A tryptophan flanked by a lysine and a glycine is the most distinctive residue of this mostly helical site, where aromatic and positively charged side chains lie close together. The target is bacterial holo-[acyl-carrier-protein] synthase, the enzyme that attaches the phosphopantetheine arm to acyl carrier protein.

Target sequence: MIVGIGTDIVEISRIKHAVEKWGKRFLKKIFTEKEISYCYRKKDPFPHLAVRFAAKEAVIKALSSEDRGIKIGNLRSIEILNHPTGKPCINLLENLEAFFEDKFIIHLTLSHERSYAIATVVLERKN

The starting binder is an antibody Fv: VH: EVQLVQSGAEVKKPGSSVKVSCKASGYTSSNPDTSWVRQAPGQGLEWMGEIEPFFGLTYYAQKFQGRVTITADESTSTAYMELSSLRSEDTAVYYCARGDPYMSAFAYWGQGTLVTVSS VL: NFMLTQPHSVSESPGKTVTISCTRSSGSIGSRYVQWYQQRPGSAPTTVIYRNDQRPSGVPDRFSGSIDSSSNSASLTISGLKTEDEADYYCQSIDKSAGSYVFGGGTKLTVL

Computed backbone of the complex, before any changes:
Amino acid sequence: MIVGIGTDIVEISRIKHAVEKWGKRFLKKIFTEKEISYCYRKKDPFPHLAVRFAAKEAVIKALSSEDRGIKIGNLRSIEILNHPTGKPCINLLENLEAFFEDKFIIHLTLSHERSYAIATVVLERKN
Amino acid sequence: EVQLVQSGAEVKKPGSSVKVSCKASGYTSSNPDTSWVRQAPGQGLEWMGEIEPFFGLTYYAQKFQGRVTITADESTSTAYMELSSLRSEDTAVYYCARGDPYMSAFAYWGQGTLVTVSS
Amino acid sequence: NFMLTQPHSVSESPGKTVTISCTRSSGSIGSRYVQWYQQRPGSAPTTVIYRNDQRPSGVPDRFSGSIDSSSNSASLTISGLKTEDEADYYCQSIDKSAGSYVFGGGTKLTVL
């Protein structure tokens, strides 16, 4: 049963400007070391950083439609990884991991163009 | 035209806290960055910290880490700076300033708020 | 962390040209943009140069900014000095590694 949906869109230039201004202080507040390492192996890291930010925001939006009791104070607790096939997936950390433990399936799709990154999340309850 | 209007002057005792407000009027971007800069009498400009509401992030100068809290209320276009555990050397004029990504500069400055810390 | 060093004061006659230097102590001056602010007595600062050499709307073209990588410094140049240019001038950059804005110590310009 689908119990939440969230979408977010972000201008890639917002991410680029924040990185140019604050560097690692910005990156470490939002992204995990795994996410940063993955994005910076790309020729242009900014679209990949932007789409991960959008994905984290989309997760928050999907959770808001299901349960108001969850507080996400740290975007790093929503980690966006890739399978060997290249498919994106979500790894929930800390308090989020305990809350979601085997109760939900989180579906994620990502896309970006020259100027924008978008992510969509569907939250599905098992059984 | 964007204008930044700050709260009025304050006189405080050592050990207390002060909270200065900065309200924007005119057209603003939906997520303006707001910095706080202070100037002690006869001294230069000293950056204290900045809030970036779009990302939900705050940045503080190391000197003020633990004593300063910067917040924003986007519904009223108002930023706040609270400085705790006040000392006499905190006597200064406190400015809010808004950044502009295209300028890489503080494009707009408030009028300043004098905070005097005396026993 | 780096510092921006400015002369404490400079003076020059009306109609002449003055240059105010801003020297970076470590790392390249060209690695981040330099801004310049003018502050008249009793007033808030205003931007006179941004992104090294750009003028905001309303700032006269007699104000110019430049970068010199060989001396690791930025300069504010004011030509055709007017008495109204008498003010304090601050350079500013960003220390990306410390995550902070850095101001120079300020330069008092006297027009005599």

All structures and binding effects here are computed predictions, not laboratory measurements. Binder residues are marked HC (heavy chain) or LC (light chain), and numbering runs sequentially along each chain instead of following an antibody scheme.

## Variant 1: HC F54W

HC F54W, in CDR-H2, is predicted to bind worse than the starting design. Tryptophan keeps the position aromatic but adds bulk and a polar ring nitrogen. Neither design can be placed reliably on the target, so contacts cannot explain the difference. The starting design remains the running best.

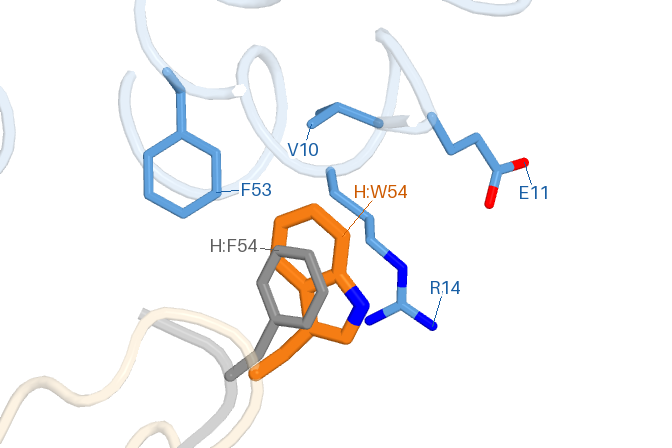
HC F54W, with the old side chain in gray, the new one in orange, and target V10, E11, R14 and F53 in blue. Throughout, dashed lines are the polar contacts of just the one model drawn; only those that persist from model to model count as bonds in the text.

## Variant 2: HC L57S

HC L57S, further along CDR-H2, is predicted to impair binding and is dropped. Serine is small and polar, so the loss of leucine's hydrophobic surface is a plausible cause. That is an inference from chemistry alone, since the binding geometry is uncertain with either residue.

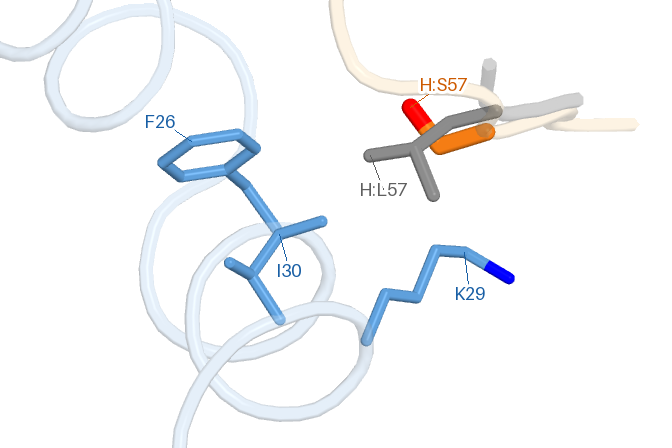
HC L57S shown with target F26, K29 and I30.

## Variant 3: HC Y102F

With HC Y102F in CDR-H3, the Fv is predicted to bind better, and this variant becomes the running best. The substitution removes only a hydroxyl group, and the complex now has a defined enough arrangement for its contacts to be read. Yet HC F102 itself makes no consistent contact with the target. The benefit may be indirect, perhaps through the shape of the loop, but the contacts do not explain it.

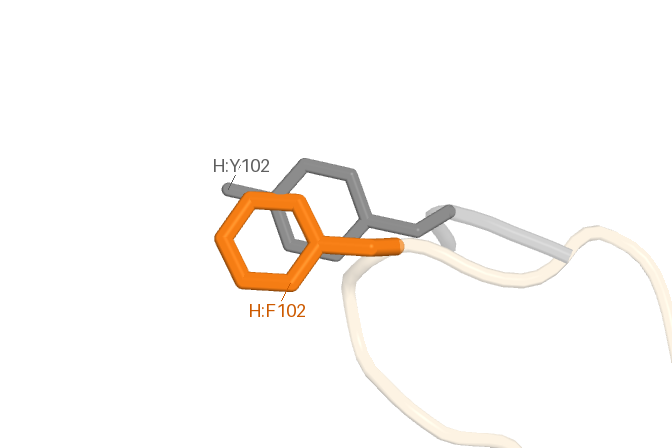
HC Y102F, with no target residue close enough to be drawn.

## Variant 4: HC D33E + LC K96Q

HC D33E + LC K96Q is predicted to improve binding, and both substitutions are carried forward. In CDR-H1, HC D33 forms a salt bridge with target K21, which the longer glutamate preserves. In CDR-L3, LC K96 simply rests against target G23. LC Q96 lies against both W22 and G23 and hydrogen bonds to the backbone of target V19 and E20. Nearby, a hydrogen bond from the LC A98 backbone to target R25 is lost.

Glutamine's amide suits the end of a helix, where backbone carbonyls often lack partners, and removing a positive charge may help near target K21 and R25. Because the substitutions arrive together, however, neither can be given the credit.

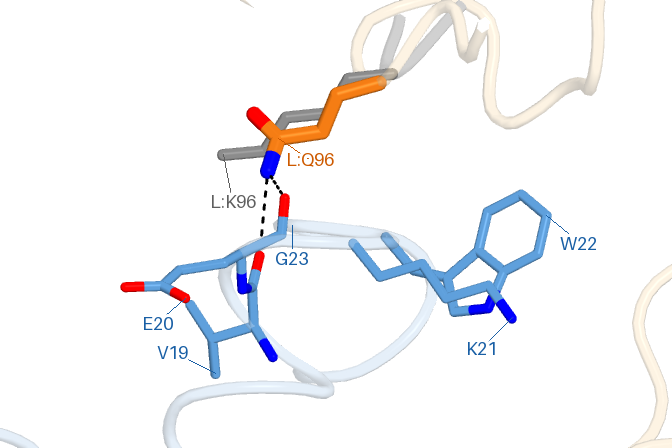
LC K96Q beside target V19, E20, K21, W22 and G23.

## Variant 5: HC S30N

HC S30N leaves predicted binding about the same. This CDR-H1 serine only grazes target R14, and asparagine finds no lasting contact. At this stage there seems to be little at stake in exchanging one small polar side chain for another here. The running best keeps serine.

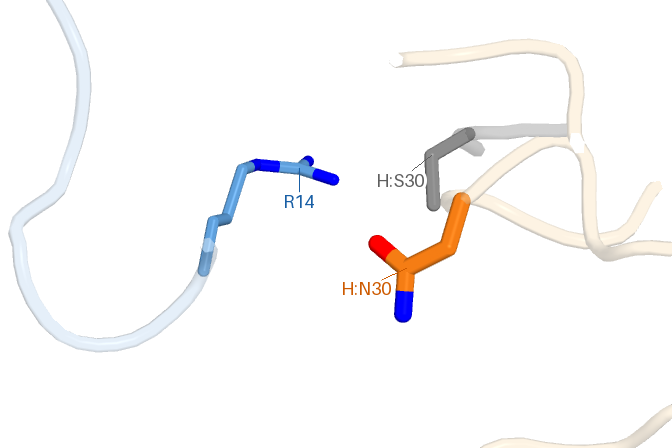
HC S30N shown with target R14.

## Variant 6: HC F55V

HC F55V is predicted to bind far worse and is not kept. In the running best, this CDR-H2 phenylalanine nestles among target R14, I15, A18, F26, I30 and F53, a largely hydrophobic patch. With valine, the Fv no longer has a reliable placement. Valine is also hydrophobic, but it is short and branched, and probably cannot fill the space that the ring occupies.

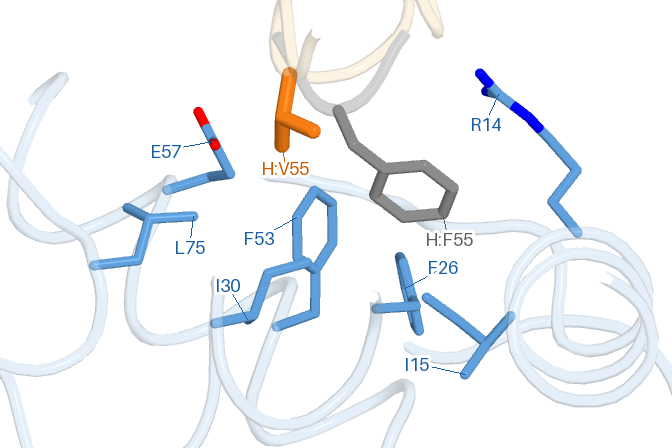
HC F55V among target residues including R14, I15, F26, I30 and F53.

## Variant 7: HC L57W

HC L57W is predicted to impair binding severely, so leucine stays. HC L57 sits against target F26, K29 and I30, whereas the tryptophan variant yields no trustworthy complex. The likely problem is that the broad, rigid indole does not fit. Taken with the serine result, this suggests a position that needs hydrophobic surface of a particular size.

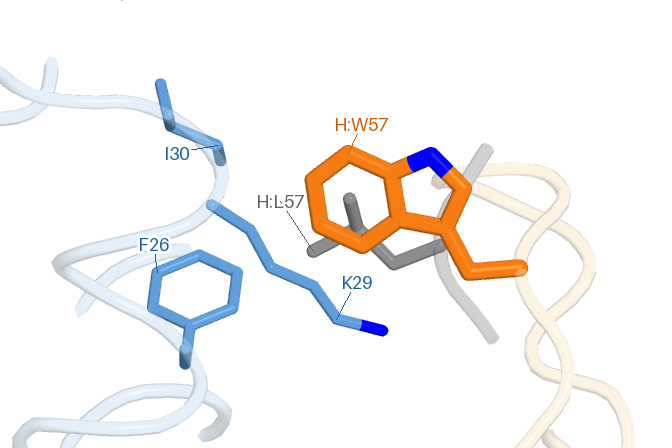
HC L57W next to target F26, K29 and I30.

## Variant 8: HC L57Y + LC Q96Y

The pair HC L57Y + LC Q96Y is predicted to bind far worse, and neither substitution is retained. One tyrosine replaces the leucine that meets target F26, K29 and I30. The other replaces the glutamine that bonds to the backbone of target V19 and E20 and touches W22 and G23. The modelled orientation becomes uncertain, leaving no new contacts to interpret. Either ring could crowd its surroundings, and this variant alone cannot separate them.

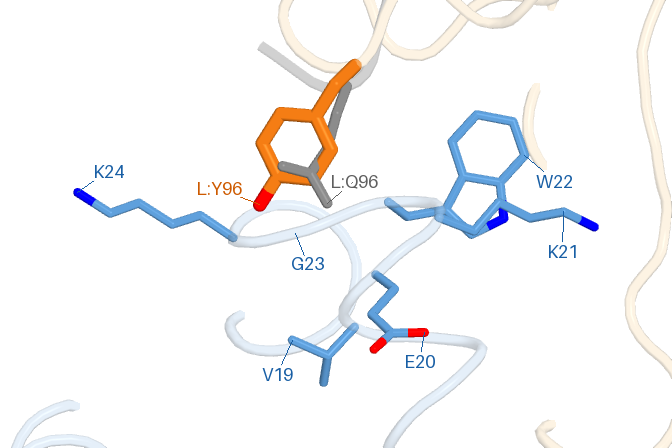
LC Q96Y alongside the target stretch from V19 to K24.

## Variant 9: HC Y59I

HC Y59I, in CDR-H2, is predicted to impair binding. Tyrosine spans target W22, R25 and K29, while isoleucine reaches only W22. The neighbors shift too: framework residue HC W47 loses target W22 and HC L57 loses target I30, although LC Q96 picks up contact with target K21.

A flat aromatic ring can lie against both a tryptophan and the long stems of arginine and lysine, which probably explains why the shorter isoleucine is a poor substitute. The running best is unchanged.

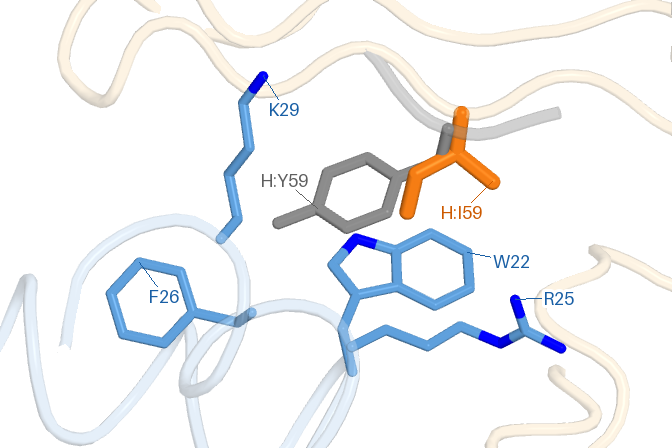
HC Y59I with target W22, R25, F26 and K29.

## Variant 10: LC Y101F

Predicted binding is essentially unchanged by LC Y101F in CDR-L3. Tyrosine presses against target K21 and W22 and hydrogen bonds to K21. Phenylalanine gives up that bond but keeps the packing, so the ring appears to matter more than the hydroxyl, perhaps because K21 already has a charged partner in HC E33. The running best retains tyrosine.

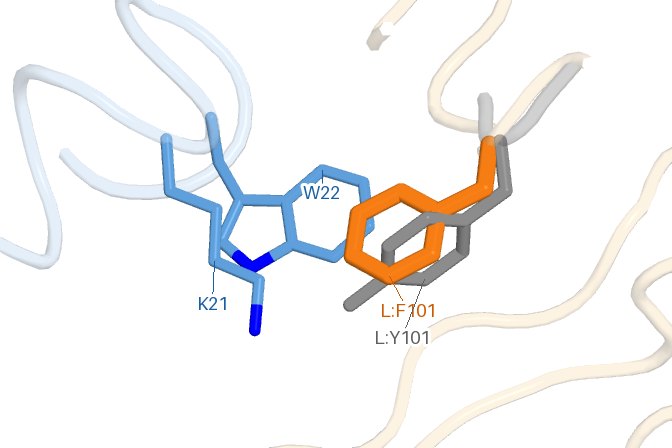
LC Y101F beside target K21 and W22.

## Variant 11: HC L57Y

On its own, HC L57Y is predicted to bind far worse and is discarded. Leucine's fit against target F26, K29 and I30 again gives way to a poorly defined complex. This substitution is therefore enough to account for the outcome of variant 8, though the effect of LC Q96Y remains unknown. Tyrosine and tryptophan fare alike at HC 57, which supports the idea of limited room.

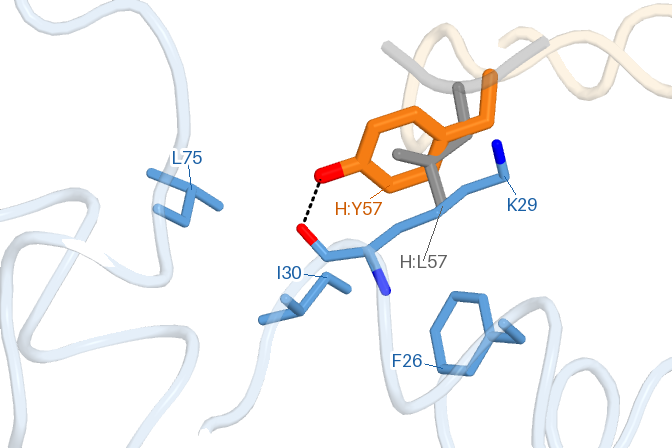
HC L57Y shown with target F26, K29, I30 and L75.

## Variant 12: HC E52M

HC E52M, in CDR-H2, is predicted to improve binding greatly and joins the running best. The glutamate has no persistent partner on the target. Methionine settles against target A18 and W22, and HC E33 gains packing against target H17.

A carboxylate is costly to hold near a nonpolar surface when it has no partner. Methionine is similarly long and flexible but hydrophobic, so it plausibly removes that cost while filling the space beside the target's tryptophan.

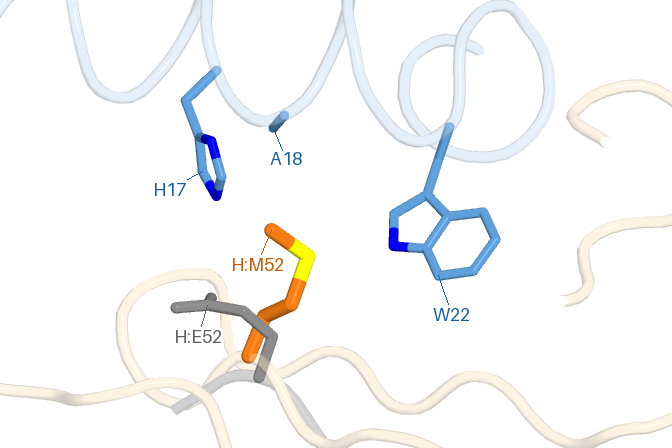
HC E52M with target H17, A18 and W22.

## Variant 13: LC A98W

With LC A98W in CDR-L3, the design is predicted to bind worse. Alanine only brushes target R25, and tryptophan does no more despite its size. Meanwhile, LC I94 and LC Y101 both lose their packing against target K21. The added bulk seems to disturb the loop without adding useful contact, and alanine stays.

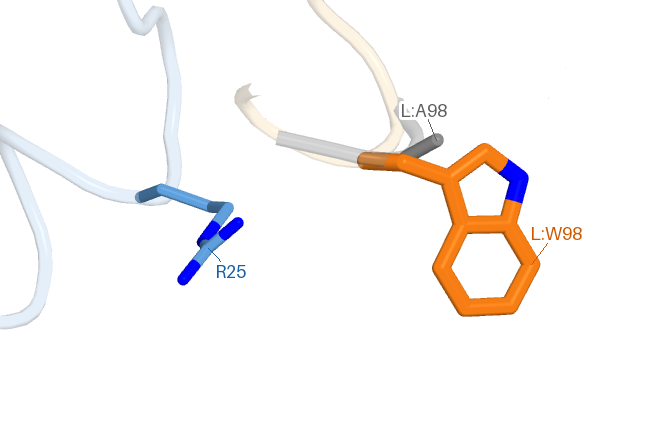
LC A98W near target R25.

## Variant 14: HC E33L

HC E33L is predicted to impair binding and is set aside. The glutamate forms a salt bridge with target K21 and both touches and hydrogen bonds to target H17. Leucine retains only a glancing contact with K21, and added packing between HC F55 and target I30 does not compensate.

Compare this with HC E52M. Both substitutions replace glutamate with a hydrophobic residue, but this glutamate has polar partners on the target, which probably explains the opposite outcome.

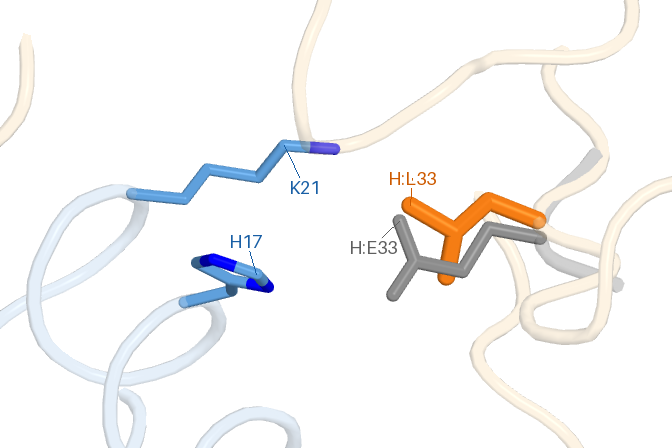
HC E33L next to target H17 and K21.

## Variant 15: HC F54V + LC G99A

HC F54V + LC G99A is predicted to bind worse, and the running best stands. HC F54 covers target V10, R14 and F53, whereas valine keeps only R14. In CDR-L3, alanine at LC 99 turns glycine's marginal contact with target W22 and R25 into closer packing. Losing the aromatic ring is the more obvious explanation, but replacing glycine can also strain a loop, and neither substitution is tested alone.

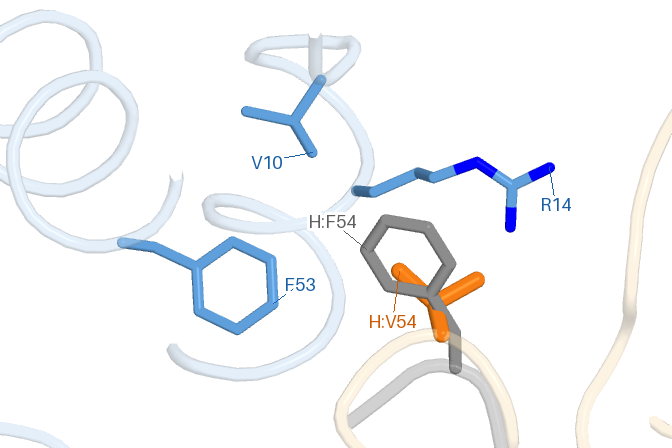
HC F54V shown with target V10, R14 and F53.

## The final design

The overall best is variant 12, which carries HC D33E + HC E52M + HC Y102F + LC K96Q. It is predicted to bind far better than the starting design, and its interface is modelled with confidence.

Final sequence: VH: EVQLVQSGAEVKKPGSSVKVSCKASGYTSSNPETSWVRQAPGQGLEWMGEIMPFFGLTYYAQKFQGRVTITADESTSTAYMELSSLRSEDTAVYYCARGDPFMSAFAYWGQGTLVTVSS VL: NFMLTQPHSVSESPGKTVTISCTRSSGSIGSRYVQWYQQRPGSAPTTVIYRNDQRPSGVPDRFSGSIDSSSNSASLTISGLKTEDEADYYCQSIDQSAGSYVFGGGTKLTVL

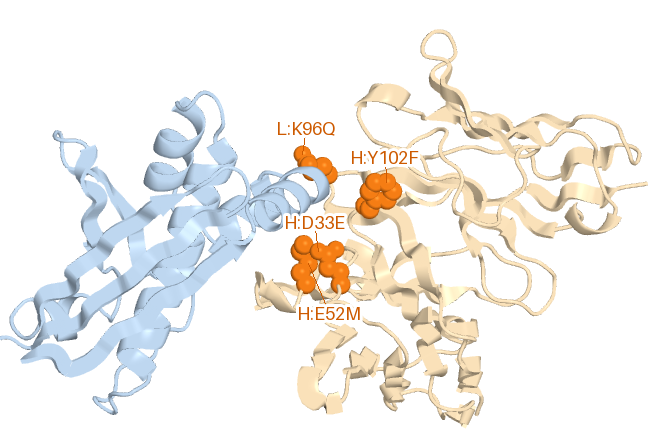
The whole final complex, with the target in pale blue, the binder in pale orange, and side chains that differ from the start as orange spheres.

## What this target wants from a binder

The predictions favor a closely fitted hydrophobic face on CDR-H2. Phenylalanines at HC 54 and HC 55 cover the patch around target V10, R14, I15, F26 and F53, and a medium-sized aliphatic residue, HC L57, meets target F26, K29 and I30. Around target W22, they favor a flexible nonpolar side chain at HC 52 and an aromatic one at HC 59, supported by HC W47 and by either tyrosine or phenylalanine at LC 101.

The polar part of the modelled interface centers on target K21, which forms salt bridges with HC E33 and HC E50. LC R32 and LC Q96 hydrogen bond to the adjacent target backbone. Further out, HC S30 bonds to target R14 in the final model, and the HC T58 backbone bonds to target K29. Phenylalanine is favored over tyrosine at HC 102, for reasons that direct contacts do not reveal.

The predictions argue most strongly against shrinking HC F55 or putting a large aromatic ring at HC 57. They also disfavor serine at HC 57, isoleucine at HC 59, and tryptophan at HC 54 or LC 98. As for charge, they favor keeping an acid where the target offers it a partner, as at HC 33, and avoiding one that faces nonpolar surface, as at HC 52.